# An antibody Fv against a muconolactone isomerase domain

The starting design is an antibody Fv whose loops sit on a mostly helical patch of a muconolactone isomerase domain-containing protein from Chloroflexota. All structures and binding changes here are computed, and none is confirmed by measurement.

Target: MRMMLVIQFDPQHLEAMSALIPKEQEHIRELMSKGIVEAIYVSADRTVVWLIMKGESKEQLEQELSAFPLYPYMKTQFIPLV

Starting design: VH: QVQLQESGPGLVKPSETLSLTCTVSGGSDIPDYVLYGWIRQPPGKGLEWIGSIFDDGSASYNPSLKSRVTISVDTSKNQFSLKMNSMTAADTAVYYCARREFYEDRRSRKLIVKGFAYWGQGTLVTVSS VL: QSALTQPPSVSGAPGQRVAISCTGSSAYILRGYSVHWYQQLPRTAPKLLIYGNTNRPSGVPDRFSGSQSGTSASLVITGLQPEDEADYFCQSFDFFSQAYVFGTGTKVTVL

Binder residues carry H: (heavy) or L: (light) and are numbered sequentially along each chain; unprefixed residues are the target's. The heavy chain covers Ala16, Ala19 and Leu20 and reaches Pro72 and Tyr73. The light chain meets Pro11, Leu14 and the loop around Asp45. Between them, Glu15 forms a salt bridge with H:Arg100 and a hydrogen bond with L:His36.

Each mutant is compared with the parent sequence, the best design so far.

## 1. H:Arg107Gly/H:Ala117Asp

Is predicted binding better after these mutations? Not better; it is about the same. Neither CDR-H3 position holds a steady contact before or after, which probably explains why the shift in charge matters little.

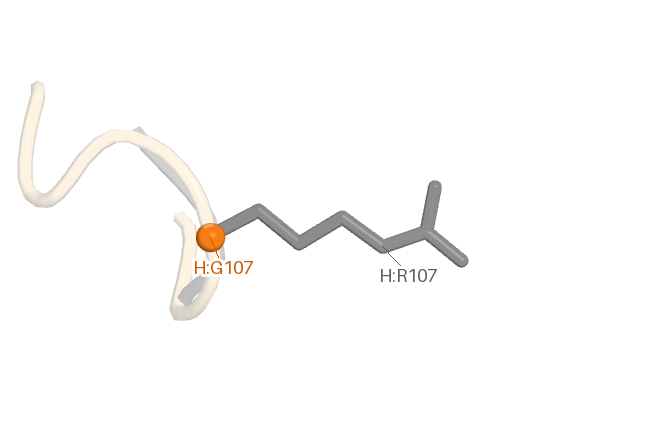
H:Arg107Gly has no target residue close enough to draw; close-ups show old side chains in gray, new ones in orange and target residues in blue. Each close-up shows one of several predicted models, with close polar atoms joined by dashes; the text counts only contacts that most of the models share.

## 2. H:Arg107Gly

Is this mutation an upgrade on its own? No, the prediction is more of a sidegrade. Position 107 again makes no steady contact. The backbone hydrogen bond between L:Gly32 and Gln12 disappears without evident cost.

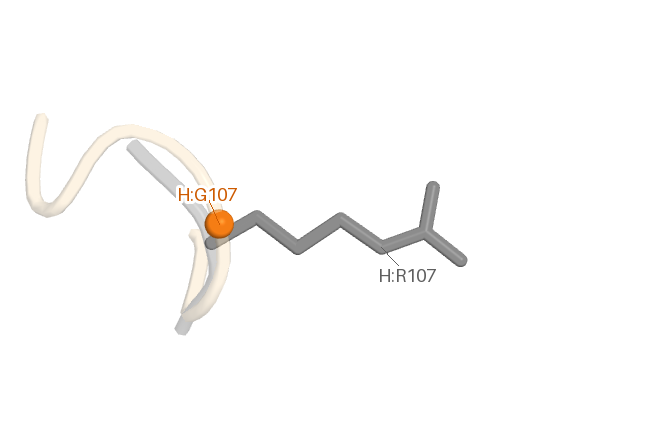
H:Arg107Gly, with no target residue within drawing range.

## 3. H:Lys110Tyr/L:Phe96Gln/L:Tyr100Asn

Do these mutations compromise binding? Yes, severely, the prediction says. In the parent, H:Lys110 rests against His13, Pro72 and Tyr73, L:Tyr100 lies against Glu15, and L:Phe96 grazes Ala44 and Arg46. The mutant has no reliable pose, so the loss cannot be traced to one position.

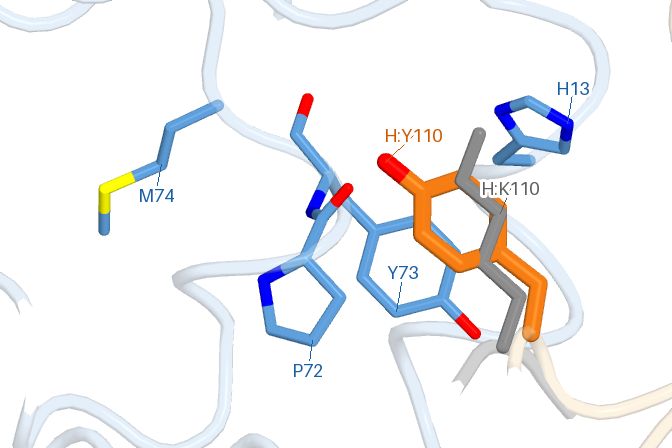
H:Lys110Tyr, laid onto the parent's pose, beside His13, Pro72 and Tyr73.

## 4. H:Lys110Gln/H:Leu111Trp

Is this mutant expected to bind more tightly than the parent sequence? No, far more weakly. The parent's H:Leu111 packs against Ala16 and Leu20, and its backbone hydrogen-bonds to Tyr73. Tryptophan may be too bulky here, while glutamine removes the neighboring charge, but no dependable pose emerges to test either idea.

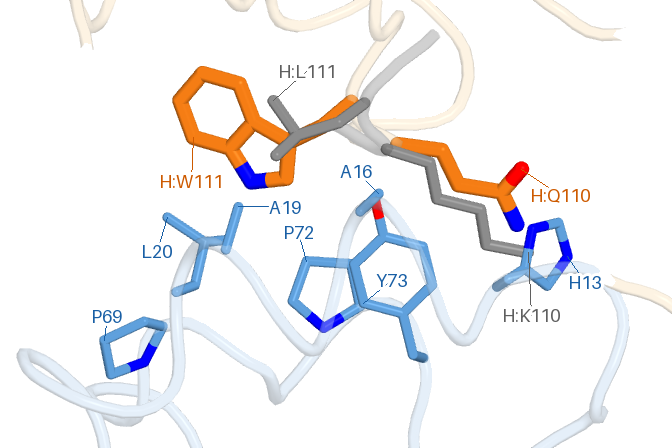
H:Lys110Gln/H:Leu111Trp near His13, Ala16, Leu20, Pro72 and Tyr73.

## 5. H:Leu111Glu/L:His36Glu

Does modelled binding improve with these mutations? No, it is much worse. H:Glu111 keeps the backbone bond to Tyr73 but gives up the packing on Ala16 and Leu20. L:Glu36 replaces a hydrogen bond to Glu15 with a nearby like charge. H:Phe102 also leaves Ala19, while L:Tyr100 gains a hydrogen bond to Glu15. Lost nonpolar contact and repulsion plausibly both contribute.

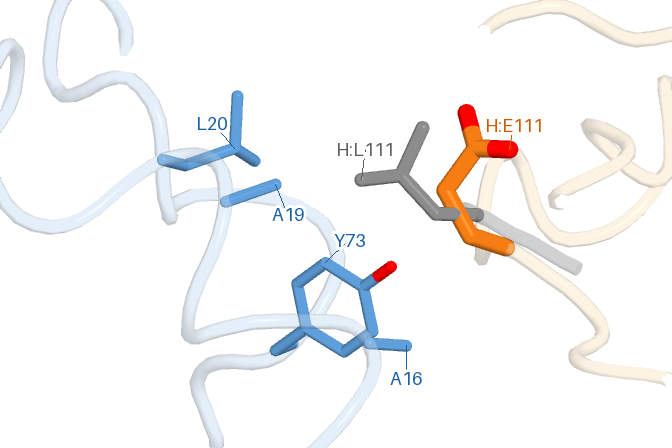
H:Leu111Glu beside Ala16, Ala19, Leu20 and Tyr73.

## 6. H:Phe102Met/L:Tyr33Phe

Is this pair an upgrade? No, it is a large predicted downgrade. In the parent, H:Phe102 covers Ala16 and Ala19, and L:Tyr33 covers Pro11 and Leu14. One mutation trades a flat ring for a flexible chain and the other removes a hydroxyl. Both look mild, but the mutant cannot be placed confidently and the cause remains unclear.

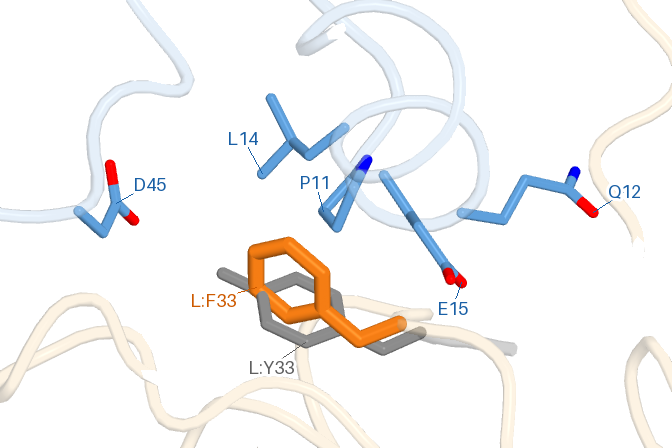
L:Tyr33Phe, laid onto the parent's pose, near Pro11, Gln12 and Leu14.

## 7. H:Tyr33Lys/H:Val113Gln

Do these mutations compromise binding? No, predicted binding is intact. H:Lys33 keeps tyrosine's contact with Ala19 but loses Leu20. H:Gln113 keeps valine's contact with Ala16 but loses Glu15, and H:Leu111 slips off Ala16. The methylene groups of these polar side chains may supply enough packing.

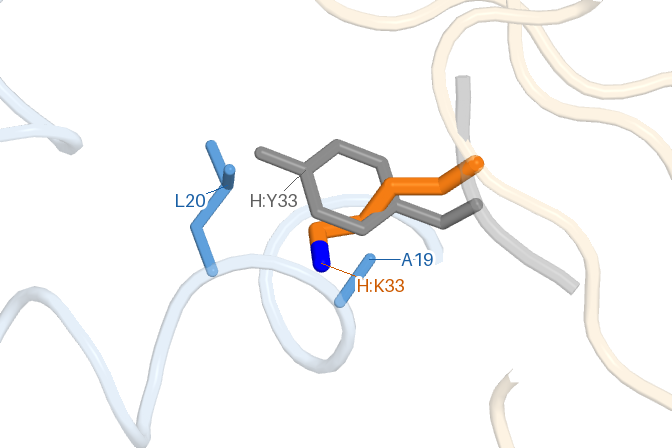
H:Tyr33Lys beside Ala19 and Leu20.

## 8. H:Lys110Trp/L:Arg31Val/L:Phe93Lys

Does this mutant bind more tightly than its parent in the model? No, binding is far weaker. The mutations replace the lysine against His13, Pro72 and Tyr73, the arginine paired with Asp45, and the ring spanning Leu14, Glu15 and Ser18. Any of these could matter, and no trustworthy pose remains.

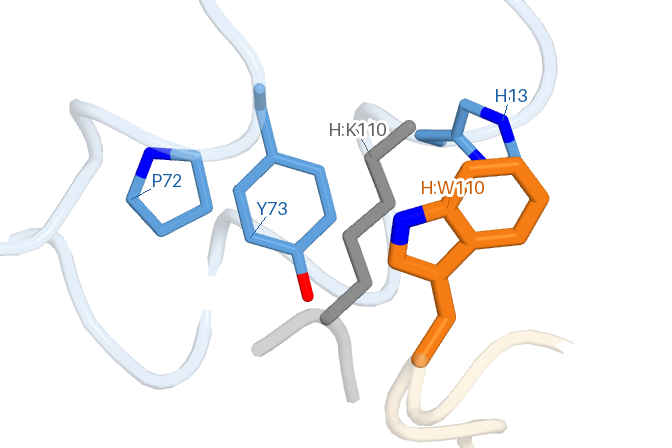
H:Lys110Trp near His13, Pro72 and Tyr73.

## 9. H:Leu111Ile/L:Tyr28His/L:Arg31Val

Is computed binding better after these mutations? No, it is considerably worse. Isoleucine preserves leucine's contacts, but L:His28 and L:Val31 lose the packing and salt bridge with Asp45. H:Phe102 also leaves Ala16, and L:Gly32 loses its bond to Gln12. Releasing the Asp45 loop is a plausible cause, though isoleucine is not cleared.

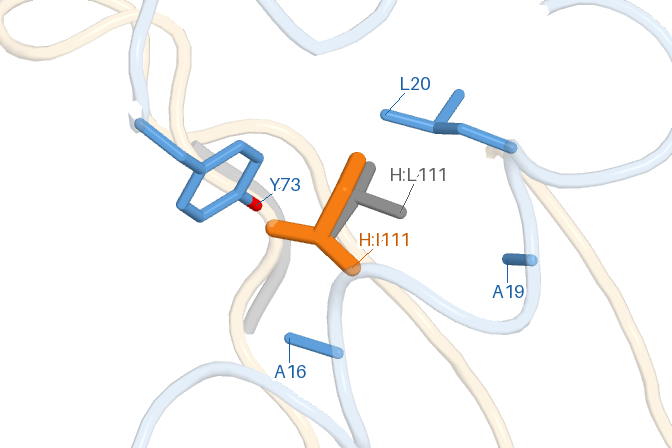
H:Leu111Ile beside Ala16, Leu20 and Tyr73.

## 10. H:Tyr33Phe/H:Leu111Arg

Is this combination an upgrade? No, a steep downgrade is predicted. Both parent residues touch Leu20, and the mutant finds no convincing pose. A long, charged arginine on that nonpolar surface seems likelier to hurt than a missing hydroxyl, but neither mutation is tested alone.

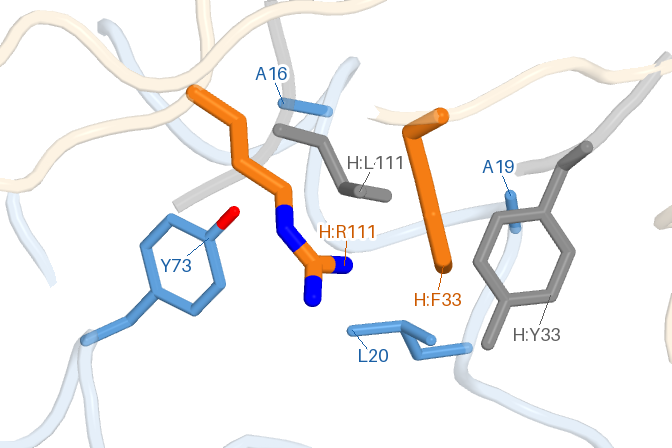
H:Tyr33Phe/H:Leu111Arg around Ala16, Ala19, Leu20 and Tyr73.

## 11. H:Asp56Ser/L:Phe95Leu/L:Ser97Asp

Do these mutations compromise binding? They don't; they are predicted to strengthen it. L:Leu95 retains Leu14 but drops phenylalanine's contacts with Ser18, Ile21 and Arg46. H:Ser56 loses a glancing contact with Pro22, and position 97 has no steady partner either way. The contacts do not explain the gain, although a smaller residue may fit position 95 better. This mutant becomes the parent sequence.

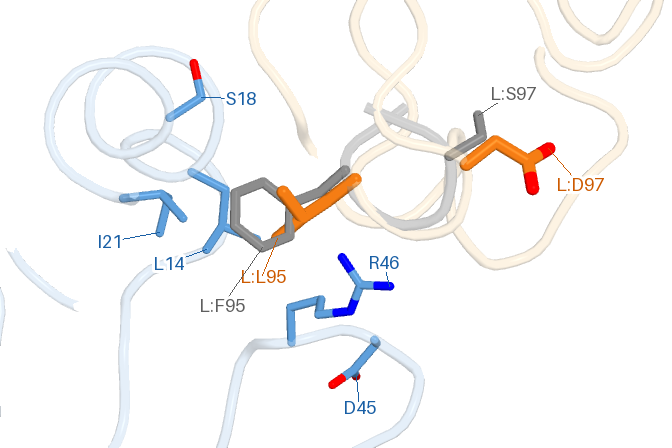
L:Phe95Leu/L:Ser97Asp near Leu14, Ser18, Ile21 and Arg46.

## 12. L:Gln91Glu/L:Leu95Thr

Is this mutant expected to bind more tightly than the new parent? Yes, it is. L:Thr95 still touches Leu14, and adds a hydrogen bond to the backbone of Asp45 and one from its own backbone to Arg46. With both a methyl and a hydroxyl, threonine seems suited to this border between nonpolar surface and polar loop.

L:Glu91 loses glutamine's faint contact with Glu15. Elsewhere, L:Arg31 packs against Pro11, L:Phe93 against Leu14, and L:Tyr100 hydrogen-bonds to Glu15. The credit cannot be divided, and both mutations carry forward.

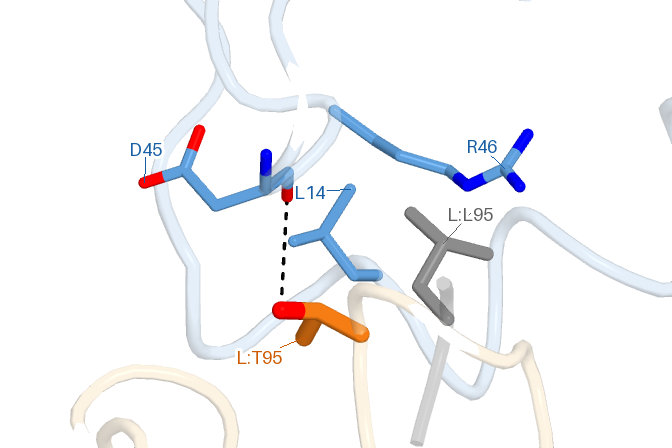
L:Leu95Thr beside Leu14, Asp45 and Arg46.

## 13. H:Arg100Lys

Is predicted binding better after this mutation? Better, yes. Lysine keeps the salt bridge with Glu15, while L:Glu91 now sits near that like charge and L:Arg31 loosens from Pro11. These contacts do not account for the gain; perhaps lysine's compact charged group fits more easily. The mutation joins the parent sequence.

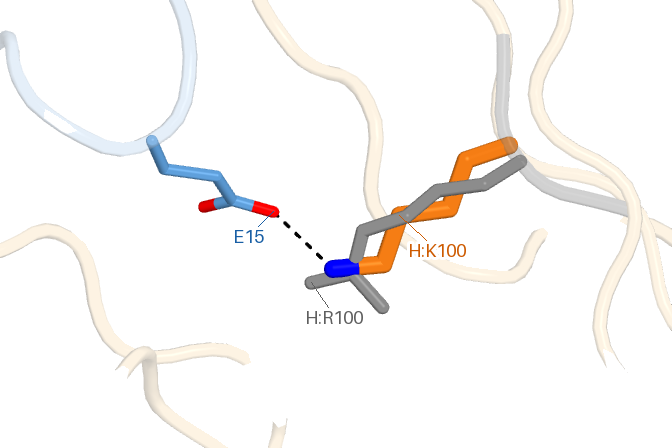
H:Arg100Lys beside Glu15.

## 14. L:Ser34Arg

Is this mutation an upgrade? No, it models as a sidegrade. Serine only brushes Gln12 and Glu15, whereas arginine packs against Gln12 and hydrogen-bonds to it. H:Lys110 loses His13, however, which may offset the addition. The parent keeps its serine.

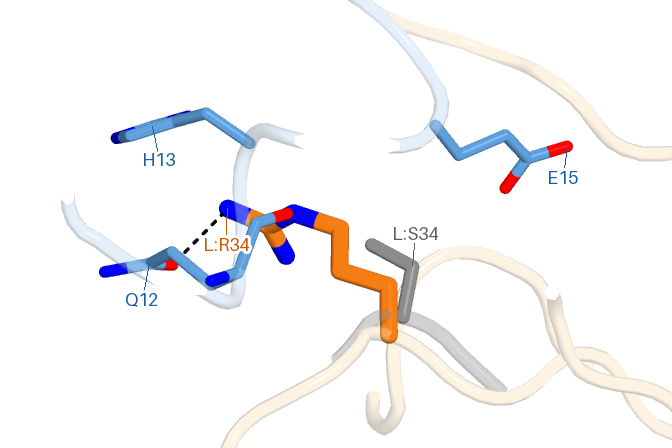
L:Ser34Arg near Gln12, His13 and Glu15.

## 15. H:Tyr33Trp/L:Arg31Lys

Do these mutations compromise binding? Yes, predicted binding falls sharply. H:Trp33 keeps Ala19 and Leu20, and L:Lys31 packs against Pro11, which arginine only grazes. But L:Tyr33 moves from Pro11 and Leu14 to pack and hydrogen-bond with Gln12, and L:Thr95 loses its bond to Asp45. This rearrangement may be the cost, though either mutation could drive it.

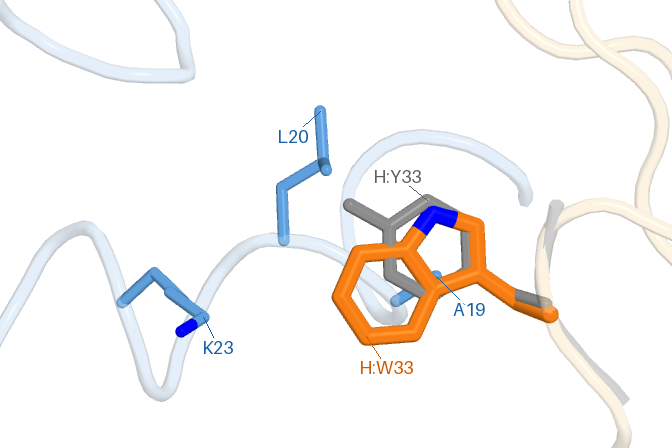
H:Tyr33Trp beside Ala19, Leu20 and Lys23.

## What this target wants

The best design is mutant 13, which differs from the start by H:Asp56Ser/H:Arg100Lys/L:Gln91Glu/L:Phe95Thr/L:Ser97Asp. Its predicted binding is far better than the starting design's, and its interface is modelled with confidence.

Final design: VH: QVQLQESGPGLVKPSETLSLTCTVSGGSDIPDYVLYGWIRQPPGKGLEWIGSIFDSGSASYNPSLKSRVTISVDTSKNQFSLKMNSMTAADTAVYYCARKEFYEDRRSRKLIVKGFAYWGQGTLVTVSS VL: QSALTQPPSVSGAPGQRVAISCTGSSAYILRGYSVHWYQQLPRTAPKLLIYGNTNRPSGVPDRFSGSQSGTSASLVITGLQPEDEADYFCESFDTFDQAYVFGTGTKVTVL

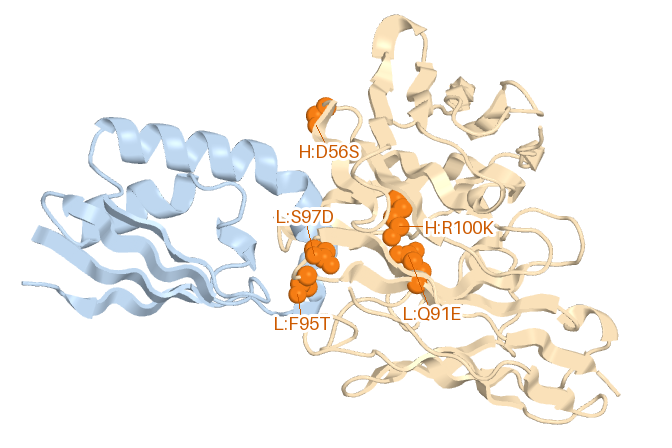
The final complex, with the target in pale blue, the binder in pale orange and side chains that differ from the start as orange spheres.

The predictions favor a positive charge facing Glu15, with lysine ahead of arginine at H:100, supported by hydrogen bonds from L:His36 and L:Tyr100. They favor nonpolar cover on the helices: H:Phe102 and H:Leu111 over Ala16, Ala19 and Leu20, and L:Tyr33 and L:Phe93 over Pro11 and Leu14. At the Asp45 loop, the best design uses the ring of L:Tyr28 and a small hydrogen-bonding residue, L:Thr95, and does without the original salt bridge.

The predictions argue against acid at L:36 and bulky or charged residues at H:111. They also counsel keeping H:Lys110 and L:Arg31, since every mutant replacing either fares far worse. Each of these warnings comes from combined mutations, so none isolates a single residue.